# Editing a nanobody against a Bacillus WGR domain-containing protein

Our target, from a Bacillus WGR domain-containing protein: MIHQYEIDFSVVYGGKEKGLQSAIIPANSLEEANKKLKSEVKRRFGKCYVRIHTANLYVSEDSRYAIV

Our starting nanobody: QVQLQESGGGLVQPGGSLRLSCSASGSGFIIYKMGWYRQALGKQRELVANIDRGGNANYIDSVKGRFTISRDNAKNMVYLQMNSLKPEDTAVYFCNARASYRDSSDIIYRYWGQGTQVTVSS

The two are predicted to dock like this:
């Protein structure tokens, strides 16, 4: 079953760590979400790697409004 | 990547008004939703309002009727008009954007600005 995972990460490029970023990834598991994010970031930016800081099931901030 | 820059914060008396602005820069992105969050001293960051590309806006109950979010899609700008300000609105206000790359990702990135201080005090 596909879930949404929120991953806080940074990108290390040229030995320098860029600021913290956040992404929401559809995946069947947290492990798949991590692999998907790492693959996409490397595909897009090339010579870099992804440092995962936190990774959890996504809880929508918008759900507090009961309007979507 | 998307970069966000806020402006318009400041000190204002109760009952006053402020207008916050946020510009989003970057290429290769579709920005699905922009919004404003706030964080008061010692509290968790909370959503205030957001708006999608179609102009559909959402607000938390405590600001309904007082705050208005609007968006200029052509300029990638979002605005928060804050009227009838109260001391409890005092916080750092952060712009937020949800975006994805045009070229093939189902990954949604969330970007944050650095924040702008709003202080409501006599």
């Amino acid at each position: 079953m596909i879930h949404q995972y929120e991953i806080d990460f940074s990108v290390v490029y040229g030995g320098k760590e860029k600021g913290l970023q956040s992404a929401i990834i559809p995946a069947n598991s947290l492990e798949e979400a991590n692999k998907k994010l790492k693959s996409e970031v490397k595909r897009r930016f090339g010579k870099c790697y992804v440092r995962i800081h936190t990774a959890n099931l996504y809880v929508s901030e918008d759900s507090r409004y009961a309007i979507v | 990547q998307v970069q966000l820059q806020e402006s318009g914060g400041g000190l204002v008396q109760p009952g006053g008004s402020l207008r916050l602005s946020c510009s989003a820069s970057g290429s290769g992105f579709i920005i699905y939703k922009m919004g404003w969050y706030r964080q008061a001293l010692g509290k968790q960051r909370e959503l205030v309002a957001n708006i999608d590309r179609g102009g559909n806006a959402n607000y938390i109950d405590s600001v309904k009727g007082r705050f208005t979010i609007s968006r200029d899609n052509a300029k990638n700008m979002v605005y928060l008009q804050m009227n009838s300000l109260k001391p409890e609105d005092t916080a750092v206000y952060f712009c937020n954007a949800r975006a994805s790359y045009r070229d093939s990702s189902d990954i949604i990135y969330r970007y944050w600005g650095q924040g702008t201080q709003v202080t409501v005090s006599s």

We numbered each chain sequentially, without an antibody numbering scheme. Nobody measured binding; every structure and outcome here was computed.

Let's begin with the site. The nanobody's CDR3 lay along a target strand, with I108 and R110 making backbone hydrogen bonds to target I24 and S22. The loop also reached a helix bearing target K36, E40 and R44, while framework residues Y37 and L47 met target E61 and Y65. Each mutant was built on the best design so far, which we'll call the working design.

## S104R/Y109F

Think of S104R/Y109F as a predicted upgrade to binding. In CDR3, serine 104 had only grazed target R43. The longer arginine lay against target E40 and formed a salt bridge with it, though it also approached the positive target K36. F109 kept the tyrosine's contacts with target F9 and A23. The new bridge may have helped, but the edits weren't tested separately. Both entered the working design.

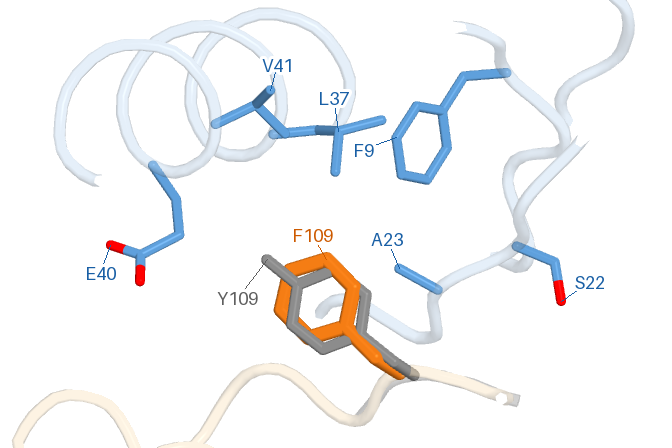
Y109F near target F9 and A23, with the old side chain gray, the new one orange and target residues blue. The close-ups each come from a single predicted structure, whose polar contacts are dashed; only those that persist from model to model count as bonds in the text.

## N50W

With N50W in place, the target was predicted to be engaged about as well as by the working design. This CDR2 asparagine had no lasting target contact, and although the nanobody repositioned, tryptophan merely brushed target Y65. The big ring apparently found little to bury, and we kept N50.

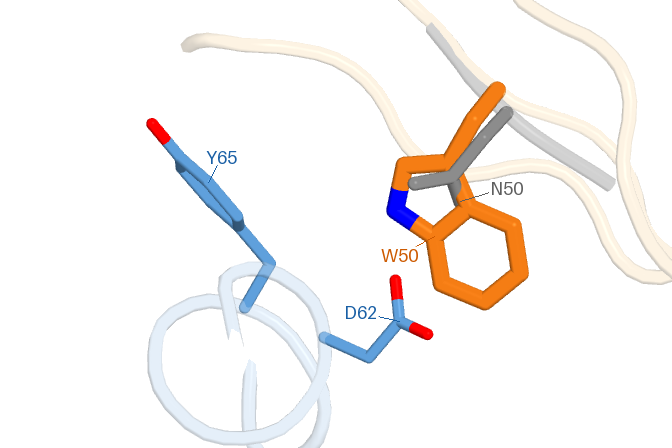
N50W with target D62 and Y65.

## N58G/D106G

In the presence of N58G/D106G, modelled binding appeared essentially unaffected. CDR2 position 58 went from no regular contact to skimming target A66, I67 and V68. In CDR3, glycine gave up D106's snug contact with target P26. As the nanobody moved, its Y101 and D103 lost contacts with the target helix, while its Y37, L47 and I60 gained them around target E61 and Y65. Gains may have offset losses. Neither edit was kept.

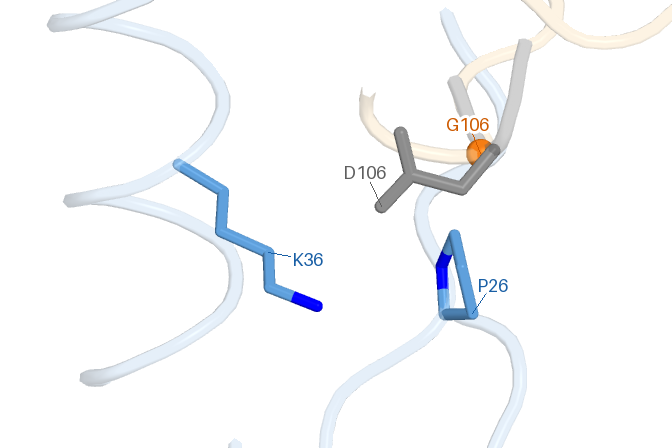
D106G with target P26 and K36.

## Y59I/D103F

For Y59I/D103F, the predicted direction of binding was downward. CDR2 position 59 made no consistent contact either way. In CDR3, D103 had formed salt bridges with target R43 and R44, despite lying near the negative target E40. Phenylalanine replaced none of this, and the shifted binder also lost R104's bridge to target E40. Removing an acid from beside those arginines was the likelier cause, and we dropped the pair.

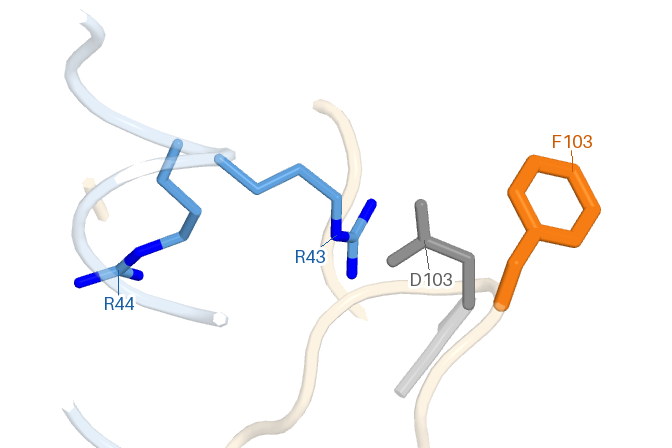
D103F with target R43 and R44.

## I108G

Here we modelled I108G, and it appeared to impair binding. CDR3's I108 had hydrogen-bonded to target I24, backbone to backbone; with glycine, the complex could not be placed reliably. Glycine can make that bond too, so its flexibility may have loosened the strand pairing. I108 stayed.

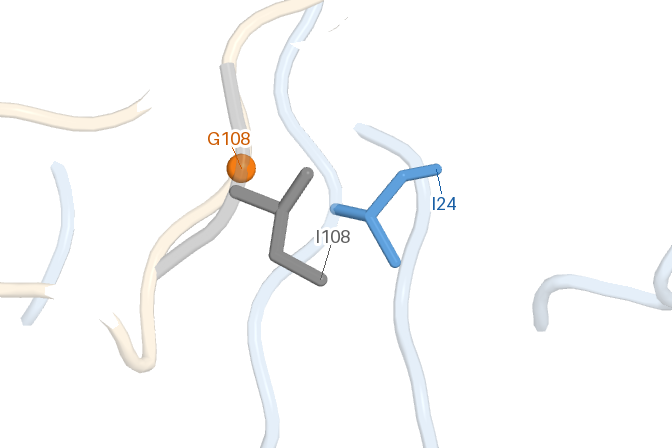
I108G with target I24.

## Y101V/D106T

Y101V/D106T amounted to a downgrade in predicted binding. These CDR3 residues had rested against the target, Y101 on R44 and D106 on P26. The mutant gave no trustworthy arrangement, so we had no new contacts to read. Valine lacks the broad ring that suits an arginine's flat end, but either edit could have been responsible. We kept neither.

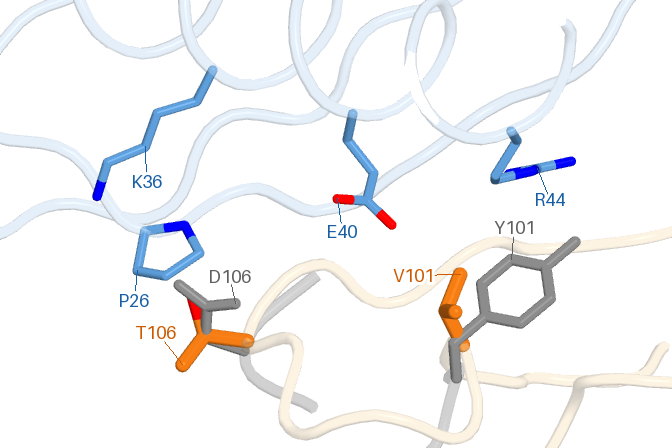
Y101V/D106T with target P26, K36, E40 and R44.

## Y59N/R104G

With Y59N/R104G, modelled engagement roughly matched that of the working design. Position 59 again had no stable partner. Glycine at 104 lost the salt bridge and packing with target E40, but also escaped the like charge of target K36, and the binder moved. Perhaps these effects cancelled; in any case, that bridge looked dispensable. The working design was unchanged.

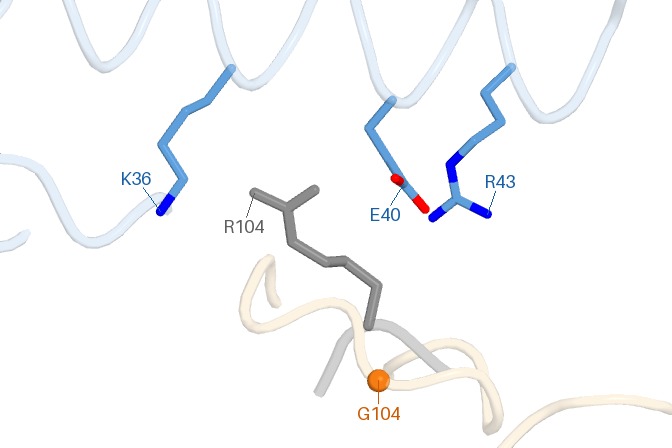
R104G with target K36, E40 and R43.

## I107F/R110K

Predicted binding appeared enhanced in the presence of I107F/R110K. CDR3's I107 had touched target I25 and E40. Phenylalanine kept those contacts and added target P26 and K36, plausibly filling more of the space between strand and helix. K110 retained arginine's salt bridge to target E6 and backbone bond to target S22, but not its bridge to target E61. As the binder resettled, R104's bridge to target E40 also went. Extra packing may have outweighed the lost charge pairs, and we carried both edits forward.

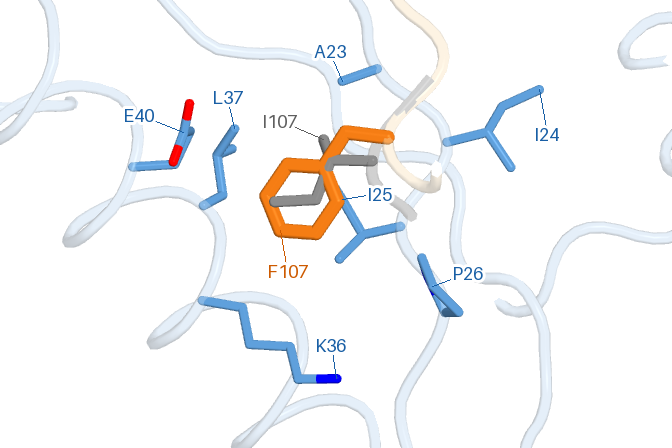
I107F with target I25, P26, K36 and E40.

## Y32H/R98F

Y32H/R98F sent predicted binding upward. In CDR1, histidine gave up tyrosine's contact with target I67. In CDR3, R98 had by then only grazed target Y58, whereas phenylalanine settled against target I24, a natural hydrophobic partner. The nanobody shifted, bringing its Y37 against target E61, letting N50 hydrogen-bond to target D62, and moving R104 away from target K36. We couldn't divide the credit, and both edits joined the working design.

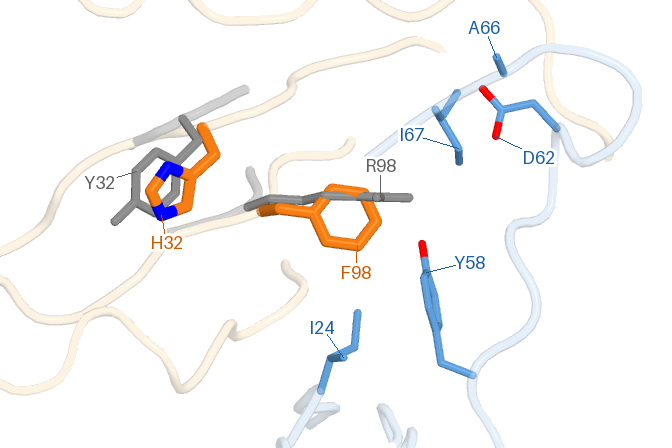
Y32H/R98F with target I24, Y58 and I67.

## N58R/D106I

When we modelled N58R/D106I, it appeared to weaken binding. Arginine at 58 traded asparagine's contact with target Y65 for packing against target D62 and I67, plus a salt bridge to that aspartate. But I106 only skimmed target I24 and P26, F107 lost target P26, and R104 came up against the like-charged target R43. The disturbance in CDR3 seemed to cost more than the bridge repaid, and we discarded both edits.

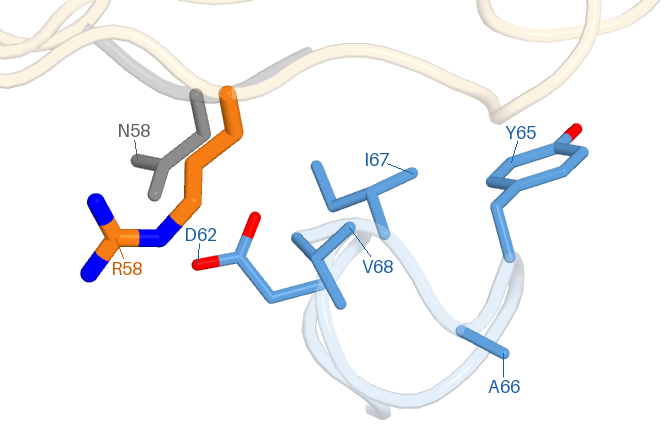
N58R with target D62, Y65 and I67.

## D106G/F107I

Think of D106G/F107I as a downgrade to expected binding. Glycine hardly reached target P26, and isoleucine kept target I25 and E40 while losing P26 and K36. In the altered placement, the binder's L47 gained target E61, but R104 left target E40. Both edits loosened the hold on the proline, a plausible cause. Neither was retained.

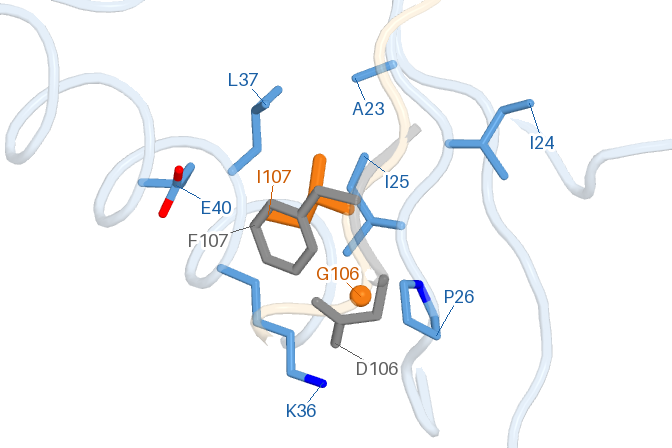
D106G/F107I with target I25, P26, K36 and E40.

## D106G

With D106G alone, the target was predicted to be engaged far worse than by the working design. Firm contact with target P26 again became glancing. The binder's H32, F98 and I108 picked up contacts at target I67 and V68, while N50 lost its bond to target D62. The aspartate may have helped hold CDR3 in position. Yet this edit had been tolerated earlier alongside N58G, and cost less alongside F107I, so context evidently mattered in ways the contacts didn't fully explain. We kept D106.

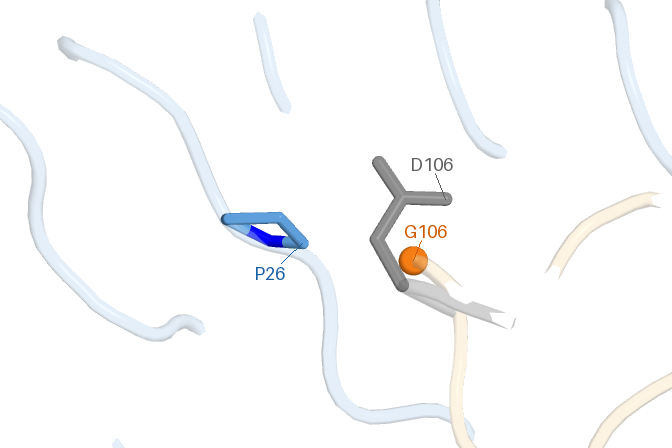
D106G with target P26.

## D103K/R104K

In the presence of D103K/R104K, computed binding appeared greatly diminished. K103 lost the salt bridges to target R43 and R44, which would be expected to repel it. K104 left target E40 and only brushed R43. The binder gained contacts around target A66, I67 and V68, while F107 lost target P26 and N50 lost target D62. Since even glycine had been tolerated at 104, the charge reversal was our main suspect. The pair was set aside.

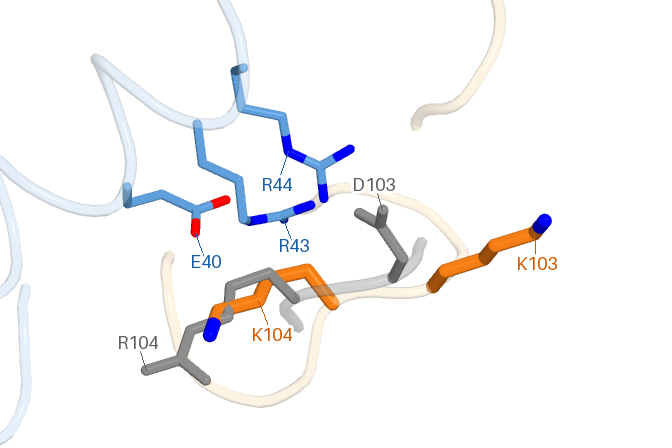
D103K/R104K with target E40, R43 and R44.

## Y59H/I108V

For Y59H/I108V, predicted binding showed no clear movement. Histidine at 59 lost only a faint touch on target Y65, and V108 preserved the backbone bond to target I24. Unlike glycine, valine shares isoleucine's beta-branching and liking for strands, which may be what this position needed. The working design stayed as it was.

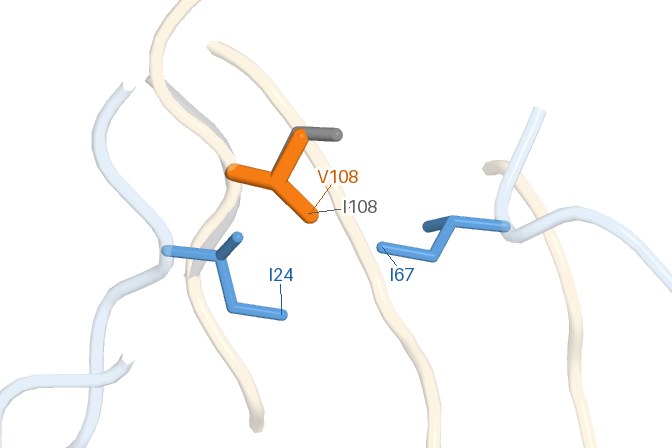
I108V with target I24 and I67.

## D103T/D106N

Our model of D103T/D106N suggested severely impaired binding. Threonine only grazed target R43 and R44, with no salt bridges, and asparagine only grazed target I24 and P26. The binder shifted, its F98 and I108 meeting target I67 while F107 lost target P26. Small polar residues apparently couldn't stand in for both acids at once, and we kept the aspartates.

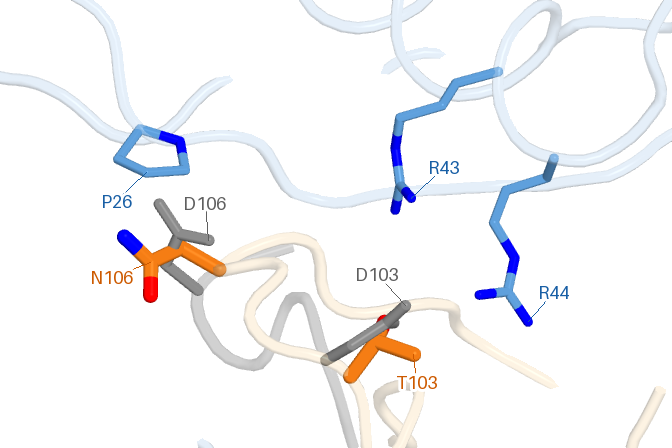
D103T/D106N with target P26, R43 and R44.

## F109Y

Consider F109Y an upgrade to predicted binding. Restoring the original tyrosine adjusted the binder's placement, but the ring still lay against target F9 and A23, so the contacts didn't explain the gain. In this background the hydroxyl was favored, hinting that S104R had supplied the benefit of our first mutant. We kept Y109.

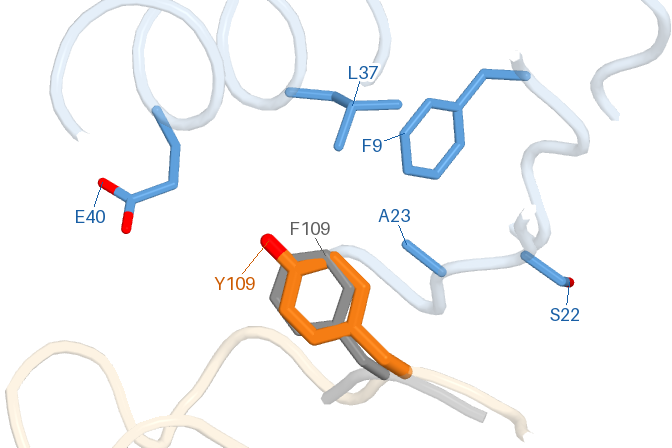
F109Y with target F9 and A23.

## What this target wants

That mutant was the best overall. It carried Y32H, R98F, S104R, I107F and R110K, had a confidently modelled interface, and was predicted to bind far better than the starting nanobody.

Its sequence: QVQLQESGGGLVQPGGSLRLSCSASGSGFIIHKMGWYRQALGKQRELVANIDRGGNANYIDSVKGRFTISRDNAKNMVYLQMNSLKPEDTAVYFCNAFASYRDRSDFIYKYWGQGTQVTVSS

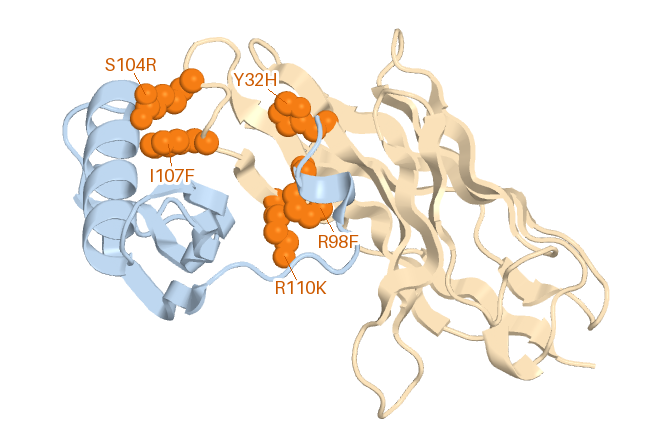
The final complex, with the target pale blue, the nanobody pale orange and side chains that differ from the start as orange spheres.

So what did the predictions favor? CDR3 carried most of the interface, pairing with the target strand through a beta-branched residue at 108 and the backbone at 110, whose positive side chain met target E6. Aromatic rings suited the surrounding surfaces: F98 on target I24, Y101 on target R44, F107 between target I25, P26 and the helix, and Y109 on target F9 and A23. Aspartate was favored at 103, facing target R43 and R44, and at 106, against target P26. Outside CDR3, the binder's Y37 and N58 hydrogen-bonded to target E61 and D62, while positions 59 and 104 looked more forgiving.

The predictions argued against glycine at 108, against removing or reversing the charge at 103, and against replacing D106, particularly in the later designs. They also cautioned against chasing salt bridges or contacts near target I67 at the expense of CDR3's fit around target P26.